Target: tRNA threonylcarbamoyladenosine biosynthesis protein TsaE, from an Acidimicrobiia bacterium: MAPVTVYVSRGEGDTIALAGKLAAALGPGDVVALVGKLGSGKTRFAGGVASGLGVEGVVASPTFVMMREYCSGLVPFIHVDAYRIGSSLEFEDLDVWESARDGVLVIEWADLVARELPPNRLDVLISPDHAGGRTITIEPRGTWRNRSLPDPI

Starting binder, a minibinder of 84 residues: MEEKFRKALKKVGQNDEYSRDTFEGALYMIEARARELKDLYEKTGGKASEEDILDYLNSIRAWALFAKVLLEEGKKQKEEREAQ

Modelled complex:
């Protein structure tokens, strides 16, 4: 398997569709770490994963509350936004890993908590949308090196 | 691997802002993998397995190649626009 896979998204619909396909490969204990600037599509990607897992309703970034858990889908979906997390102690107080053990965790702004990320994860770089196009670049880490990712759209 | 990066990056139009933001993301990944490798090497007292070390080095190489292809494609698309 190639260490890095690049996906092309022509707009929000493609981003959501790719995330939904990825969700089919996700299961309990899996972590998706999203990196990208403001407006790059991280929350849309997170929503696509949630939708692919059967989560009902609108998924909004939990920027101010930092973490939100959704239990309506196939497994718990834990959505974290690290933008406002100011320290390792504050991150630990969220108890993210206990919440995520039996579900799927998606972390926005994961680069801000890079030292806290588990070794077994997907690292996802979402490049900014500036003409309706963007790239979504995925690197499997740890045990994900032996797992399948969706084919490029 | 290089061909796949080039094919994908052709599909997404390049300009100075897009290339800069994407390049910065690739640099973050390179830095993160280097830091992770350094931490592993220190944690194991220099006895990290060859397989683990090579995984990090291959990751750095892949992101460096992605960044290189990004710059090359951006230059090519700029030249094509200016020739029209």
């Amino acid at each position: 398997m190639a260490p890095v896979t690049v996906y092309v998204s022509r707009g929000e619909g493609d981003t959501i569709a790719l995330a939904g396909k990825l969700a089919a490969a996700l299961g309990p204990g899996d972590v998706v770490a999203l990196v990208g600037k403001l407006g790059s599509g991280k929350t849309r990607f997170a929503g696509g994963v949630a939708s692919g897992l059967g989560v009902e309703g609108v998924v909004a970034s939990p920027t101010f509350v930092m973490m939100r858990e959704y239990c309506s889908g196939l497994v718990p979906f834990i959505h974290v936004d690290a933008y406002r997390i100011g320290s390792s102690l504050e991150f630990e107080d969220l108890d993210v890993w206990e919440s995520a053990r039996d579900g799927v965790l998606v972390i926005e702004w994961a680069d801000l908590v890079a030292r806290e990320l588990p070794p077994n994860r997907l690292d996802v770089l979402i490049s900014p949308d500036h003409a309706g196009g963007r790239t979504i670049t995925i690197e499997p880490r740890g045990t994900w090196r032996n797992r399948s990712l969706p084919d490029p759209i | 691997m290089e061909e796949k990066f080039r094919k994908a990056l052709k599909k997404v139009g390049q300009n100075d802002e897009y290339s800069r933001d994407t390049f910065e993301g690739a640099l973050y990944m390179i830095e993160a993998r280097a830091r992770e490798l350094k931490d592993l090497y220190e944690k194991t007292g220099g006895k990290a397995s060859e397989e683990d070390i090579l995984d990090y080095l291959n990751s750095i190489r892949a992101w460096a190649l992605f960044a290189k292809v990004l710059l090359e494609e951006g230059k090519k698309q700029k030249e094509e626009r200016e020739a029209q």

Nothing here is measured: the structures are modelled, and each effect comes from comparing how favorable the computed interfaces look.

Trial 1: helix 1 and the loop after it

The first parent is the starting binder. Two replacements arrive together, L9S in helix 1 and G13H in the following loop. Leu9 only grazes the target's Thr135, and Gly13 has no lasting contact. How much can change when such residues are swapped?

Result: the candidate is roughly an equal predicted binder, and the parent stays. Neither Ser9 nor His13 settles against the target. Since the old side chains contribute little contact, there is probably little to lose.

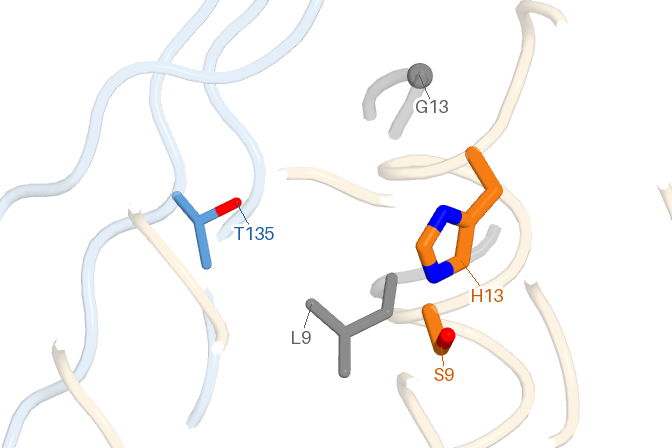
The replacements G13H and L9S near the target's Thr135, with old side chains gray, new ones orange and target residues blue. Only one of the repeated predictions is pictured each time, with dashes for its possible hydrogen bonds; the text goes by what most predictions agree on, which may be fewer bonds.

Trial 2: helix 2 and helix 3

D39T changes a helix 2 residue that has no steady contact. W63Y changes helix 3, where Trp63 packs against the target's Val4, Leu125, Thr137 and Glu139 and also hydrogen-bonds to Glu139. Can a smaller aromatic ring do the same work?

Result: this pair is about level with the parent, which is kept. Tyr63 still packs on Val4 and Glu139 and keeps the hydrogen bond, but loses Leu125 and Thr137. Tyr shares Trp's mix of aromatic surface and a polar group, which may be why the swap is tolerated.

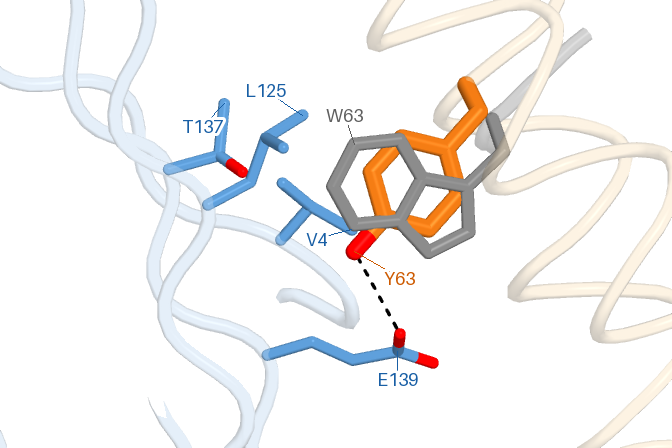
The replacement W63Y beside the target's Val4, Leu125, Thr137 and Glu139.

Trial 3: position 63 in helix 3

Now W63Q acts alone on the same parent, so Trp63 again starts with its full set of contacts. Gln is polar and can hydrogen-bond, but it has no ring. Is that enough?

Result: the candidate is a far poorer predicted binder, and the parent remains. Gln63 touches only Val4, and the hydrogen bond to Glu139 is gone. The likely reason is the loss of broad aromatic surface.

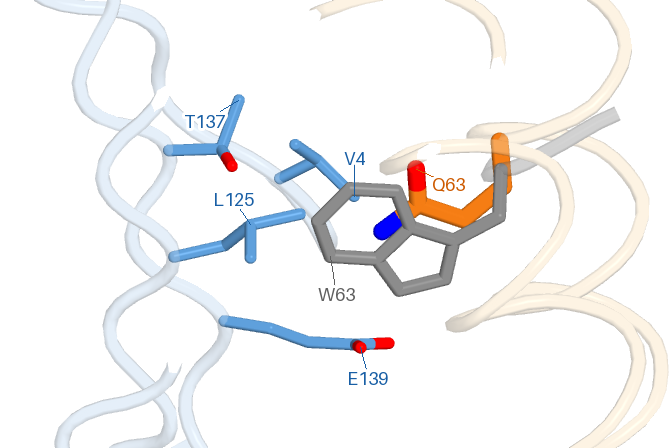
The replacement W63Q beside the target's Val4, Leu125, Thr137 and Glu139.

Trial 4: position 59 in helix 3

Ser59 hydrogen-bonds to the target's Glu139. S59D puts a negative charge there, with the target's Arg141 and Arg145 also nearby. Which neighbors matter more, the acid or the two arginines?

Result: it is a much poorer predicted binder, so the parent stands. Asp59 does form salt bridges with Arg141 and Arg145, but it sits close to the like-charged Glu139, and the binder's Asp55 loses its own bridge to Arg141. Repulsion from Glu139 probably outweighs the new attractions.

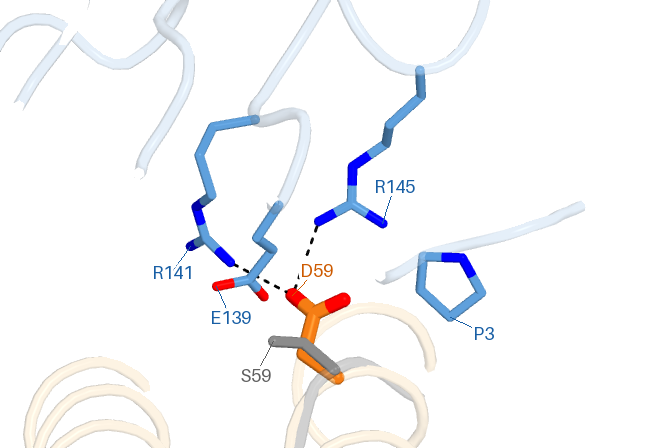
The replacement S59D among the target's Pro3, Glu139, Arg141 and Arg145.

Trial 5: position 12 in helix 1

Val12 packs on the target's Val8, Gly133 and Arg134. V12N trades its greasy side chain for a polar one. Does this spot insist on a hydrophobic residue?

Result: parent and candidate are nearly indistinguishable in the prediction, and the parent is retained. Asn12 still packs on Val8 and gains a hydrogen bond to the target's Asp129, while contact with Gly133 and Arg134 disappears. The new polar contact may offset the lost packing.

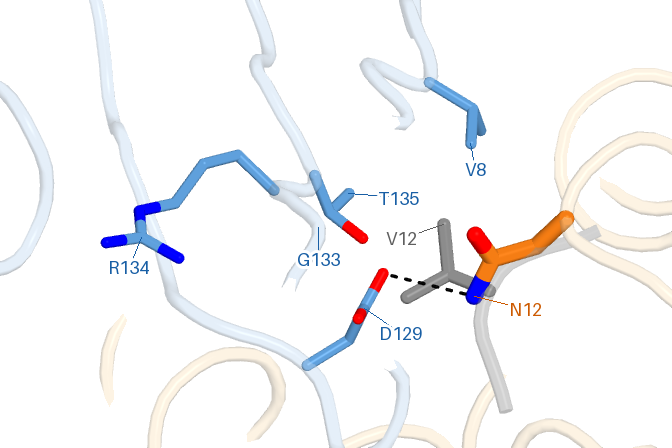
The replacement V12N near the target's Val8, Asp129, Gly133, Arg134 and Thr135.

Trial 6: position 5 in helix 1

Phe5 lies against the target's Val4 and Val6. F5A keeps the residue nonpolar but removes the ring. Is being hydrophobic sufficient, or does size count?

Result: a poorer predicted binder, so the parent carries on. Ala5 reaches no target residue steadily, and the modelled pose shifts. The small side chain probably leaves the two valines without a partner.

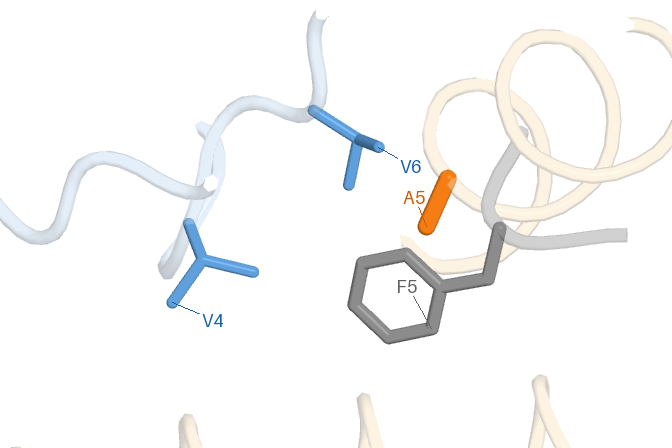
The replacement F5A beside the target's Val4 and Val6.

Trial 7: position 12 again

V12Y tries the opposite of a small polar side chain: a large aromatic one. The parent's Val12 still packs on Val8, Gly133 and Arg134. Will the extra reach pay off?

Result: no clear change in predicted binding, and the parent is kept. Tyr12 packs on the target's Val8, Ser9 and Arg10 and hydrogen-bonds to the backbone of Ser9 and Arg134. Yet the binder's Lys11 and Tyr18 each lose a packing contact, which may cancel the gains.

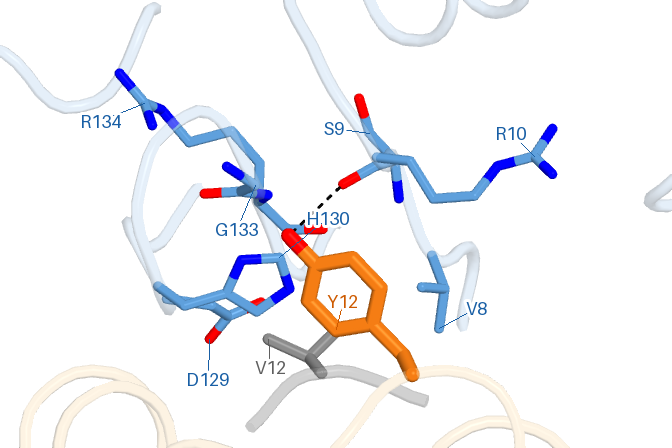
The replacement V12Y among the target's Val8, Ser9, Arg10, Asp129, His130, Gly133 and Arg134.

Trial 8: helix 1 and helix 3

K4N replaces a helix 1 residue with no steady contact. D55I replaces a helix 3 acid that forms salt bridges with the target's Arg141 and Arg145. Can the interface spare that charge?

Result: the candidate is a better predicted binder and becomes the parent. Asn4 makes no steady contact, Ile55 packs on Arg145, and the binder's Glu36 gains a salt bridge to Arg141. That bridge may make up for the lost acid, though the pair cannot be separated.

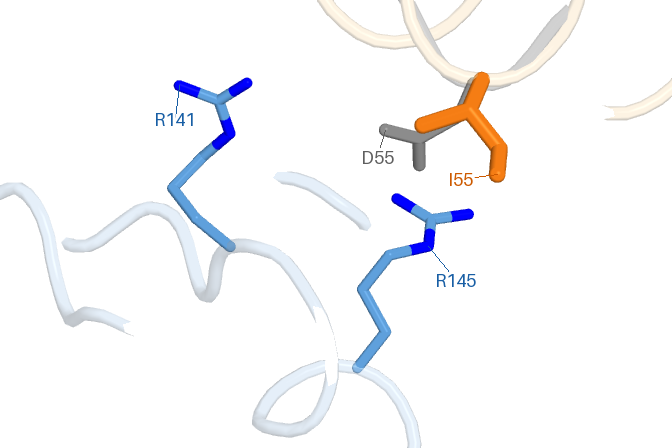
The replacement D55I beside the target's Arg141 and Arg145.

Trial 9: position 11 in helix 1

In the new parent, Lys11 packs on the target's Val8. K11E reverses its charge, with the target's Arg10 in the neighborhood. What does the reversal do?

Result: predicted binding improves again, and this candidate is the next parent. Glu11 keeps its packing on Val8 and adds a salt bridge to Arg10. Asn4 now packs on Val6 and hydrogen-bonds to its backbone, although Thr22 loses a hydrogen bond to Ser127. Opposite charges meeting at Arg10 are the likely benefit.

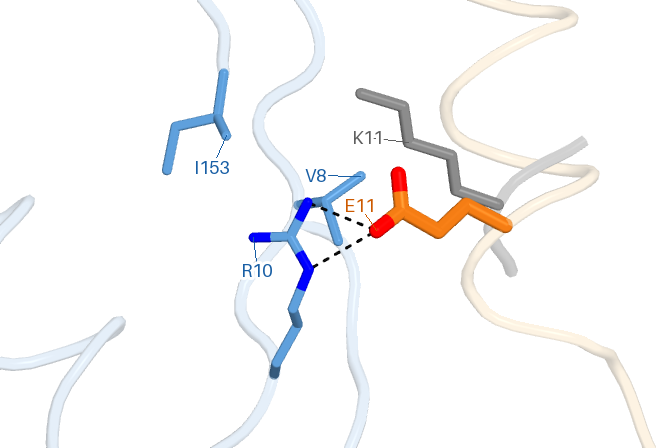
The replacement K11E near the target's Val8, Arg10 and Ile153.

Trial 10: helix 2 and helix 3

M29F changes a helix 2 residue that packs on the target's Val35 and Asp123. S59A removes the hydroxyl that hydrogen-bonds to Glu139. Does a ring at one site make up for a lost hydrogen bond at the other?

Result: yes, as a pair; it is a better predicted binder and takes over as parent. Phe29 packs on the same two residues, while Ala59 only brushes Pro3 and Glu139. Added aromatic surface at position 29 may help, but the two effects cannot be split.

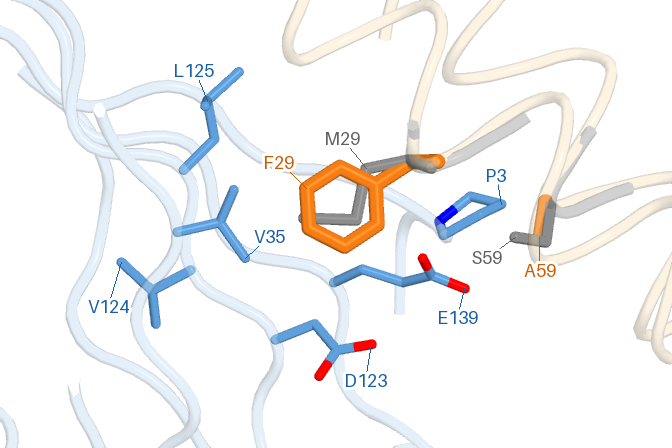
The replacements M29F and S59A near the target's Pro3, Val35, Asp123, Val124, Leu125 and Glu139.

Trial 11: positions 12 and 29

V12H replaces a valine that now packs on the target's Gly133, Arg134 and Thr135. F29Y adds a hydroxyl to the ring resting on Val35 and Asp123. Would you expect these more polar versions to hold?

Result: the candidate is a poorer predicted binder, and the parent stays. Tyr29 keeps both contacts, but His12 packs only on Asp129, and Glu11 loses its contacts with Val8 and Arg10. The disturbance around helix 1 may explain the drop, though neither replacement is tested alone.

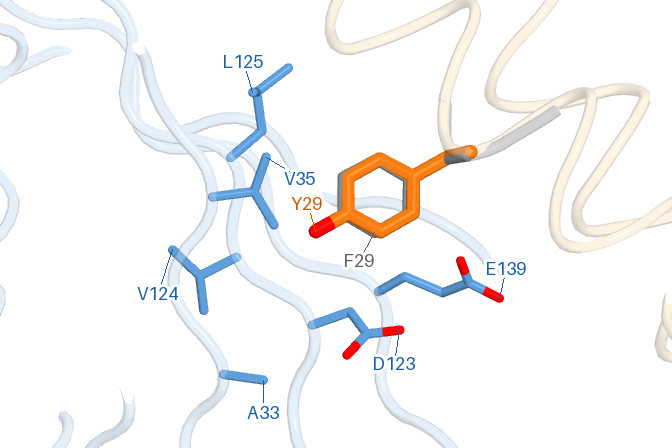
The replacement F29Y near the target's Ala33, Val35, Asp123, Val124, Leu125 and Glu139.

Trial 12: two aromatic positions in helix 3

Y56F removes a hydroxyl from a residue that only skims the target's Arg141. F66W enlarges a ring that packs on Val6. Is there room for more aromatic bulk?

Result: a far poorer predicted binder; the parent is unchanged. The model places the binder differently, with Trp66 against the target's Leu26, Gly27, Pro28 and Arg147, and Phe56 touching nothing steadily. The larger ring may not fit the original site, but the pairing leaves this unproven.

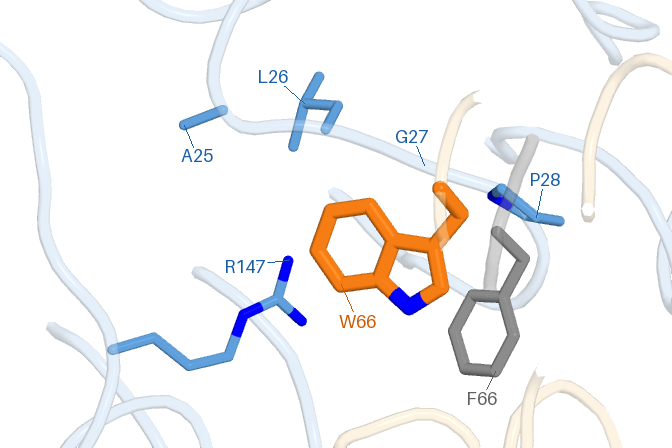
The replacement F66W, with the old binder laid onto the new pose, near the target's Ala25, Leu26, Gly27, Pro28 and Arg147.

Trial 13: position 25 in helix 2

Gly25 comes just within reach of the target's Leu125. G25V offers a hydrophobic side chain to a hydrophobic neighbor. Does more contact mean a better interface?

Result: not here. The candidate is a poorer predicted binder, and the parent remains. Val25 packs on Val35 and Leu125 as one might hope, but Asn4 loses its contacts with Val6. The added bulk may cost fit elsewhere; the local contacts alone do not explain the result.

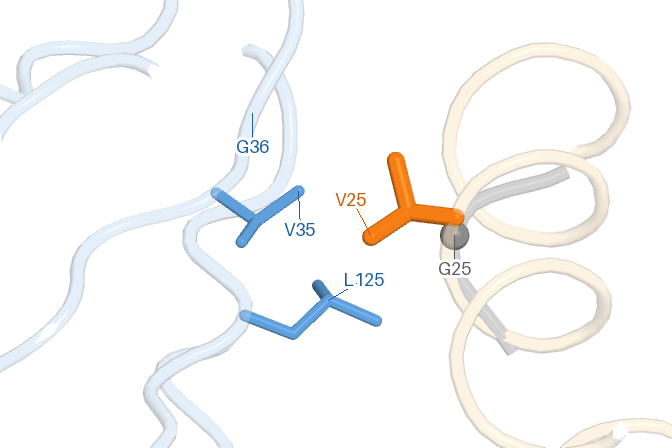
The replacement G25V near the target's Val35, Gly36 and Leu125.

Trial 14: position 63 once more

Trp63 still packs on Val4, Leu125, Thr137 and Glu139 and hydrogen-bonds to Glu139. W63F keeps an aromatic ring but no polar group. Which feature does the site need?

Result: this is a poorer predicted binder, so the parent stays. Phe63 packs on Val4 and Glu139 but cannot make the side-chain hydrogen bond. Losing that bond along with some packing surface is the probable cause.

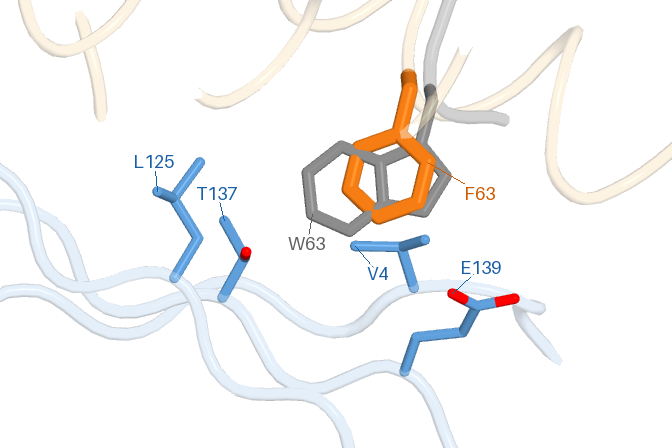
The replacement W63F beside the target's Val4, Leu125, Thr137 and Glu139.

Trial 15: positions 5 and 25

F5K places a positive charge where Phe5 packs on Val4 and Val6. G25A adds a single methyl group at the glycine near Leu125. How well can the interface absorb both?

Result: a far poorer predicted binder, and the parent is kept. The model cannot place this binder with confidence, so its new contacts are not worth reading. A charged side chain facing two valines is a plausible culprit, but G25A came with it.

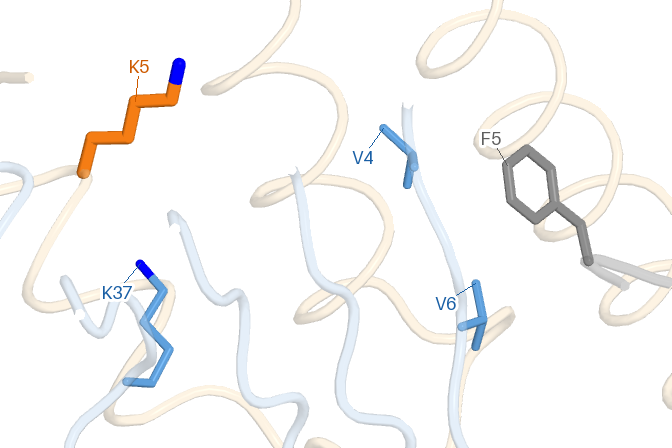
The replacement F5K, laid onto the earlier design's pose, near the target's Val4, Val6 and Lys37.

Trial 16: position 36 in helix 2

Glu36 forms salt bridges with the target's Arg121 and Arg141. E36I substitutes a hydrophobic side chain. Could greasy contact stand in for charge?

Result: predicted binding falls sharply, and the parent holds. Ile36 only skims Arg141, and both salt bridges vanish. An uncharged residue probably leaves the two arginines unanswered.

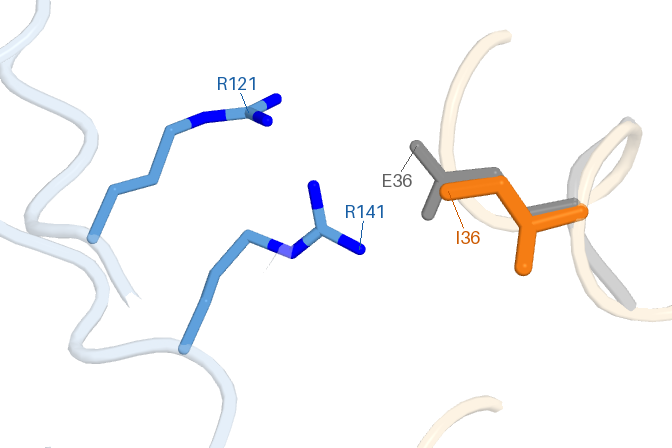
The replacement E36I beside the target's Arg121 and Arg141.

Trial 17: two contact residues in helix 2

Tyr18 packs on the target's Ser127, Pro128, His130 and Thr135 and hydrogen-bonds to Thr135. Arg33 bridges to Asp123 and Glu139, despite lying near Arg121 and Arg141. Y18Q and R33N keep both sites polar. Is polarity enough?

Result: the pair is a poorer predicted binder, leaving the parent in place. Gln18 packs on Pro128 and His130 and hydrogen-bonds to His130 and the backbone of Asp129; Asn33 hydrogen-bonds to Glu139 and Arg141. The lost ring and the lost positive charge may both matter, in unknown shares.

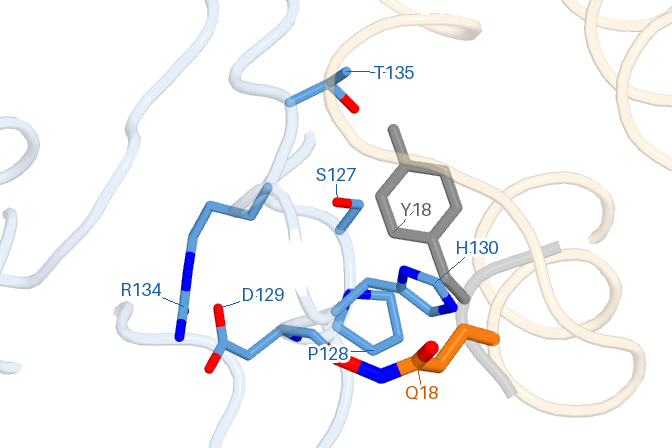
The replacement Y18Q near the target's Ser127, Pro128, Asp129, His130, Arg134 and Thr135.

Trial 18: positions 36 and 55

E36Y removes the acid that bridges Arg121 and Arg141, while I55E puts an acid where Ile55 packs on Arg145. Can the negative charge simply move?

Result: the candidate is a poorer predicted binder, and the parent is not replaced. Glu55 bridges Arg141 and Arg145 and hydrogen-bonds to the backbone of Gly142, but Tyr36 finds no steady contact. With Arg121 no longer bridged by position 36, the exchange is probably incomplete.

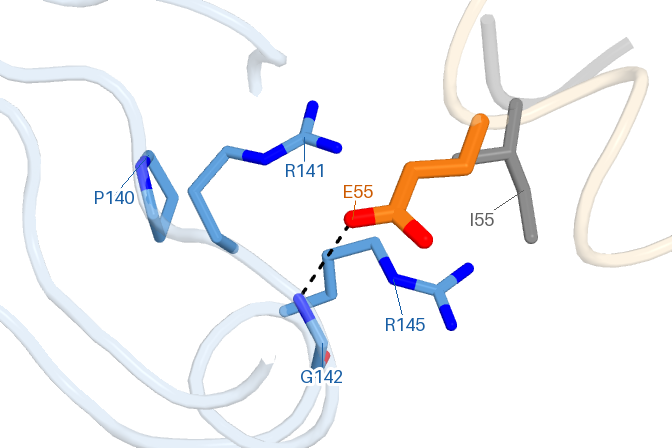
The replacement I55E near the target's Pro140, Arg141, Gly142 and Arg145.

The overall best is the candidate from trial 10, a far better predicted binder than the start. It carries K4N, K11E, M29F, D55I and S59A.

Final binder: MEENFRKALKEVGQNDEYSRDTFEGALYFIEARARELKDLYEKTGGKASEEDILIYLNAIRAWALFAKVLLEEGKKQKEEREAQ

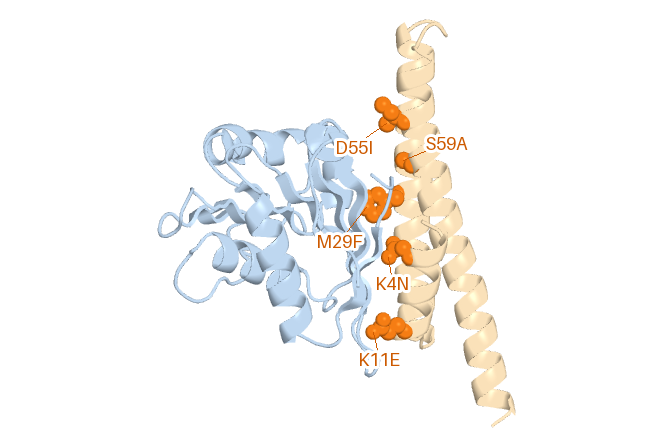
The whole final complex, target pale blue and binder pale orange, with side chains that differ from the start as orange spheres.

What this target wants from a binder

The predictions favor aromatic side chains against the target's strand residues. Position 5 wants a large hydrophobic residue for Val4 and Val6; alanine is too small. Position 63 wants an aromatic ring that can also hydrogen-bond to Glu139: Trp serves best, Tyr holds level in a paired test, and Phe and Gln fall short. Phe suits position 29, and Phe66 is best left alone, though the evidence at both comes from paired replacements.

Charge should answer charge. An acid at position 36 meets Arg121 and Arg141, and one at position 11 meets Arg10. At position 55, Ile works in the best design, and an acid there does not rescue the loss of Glu36. Tyr18 and Arg33 also look worth keeping, though they were only changed together.

Avoid a negative charge at position 59, beside Glu139, and avoid valine at position 25. Position 12 is more forgiving: Asn and Tyr both hold level in the starting design, while His falls short only in company with F29Y. The broader lesson is that a new contact helps only if the rest of the interface keeps its fit.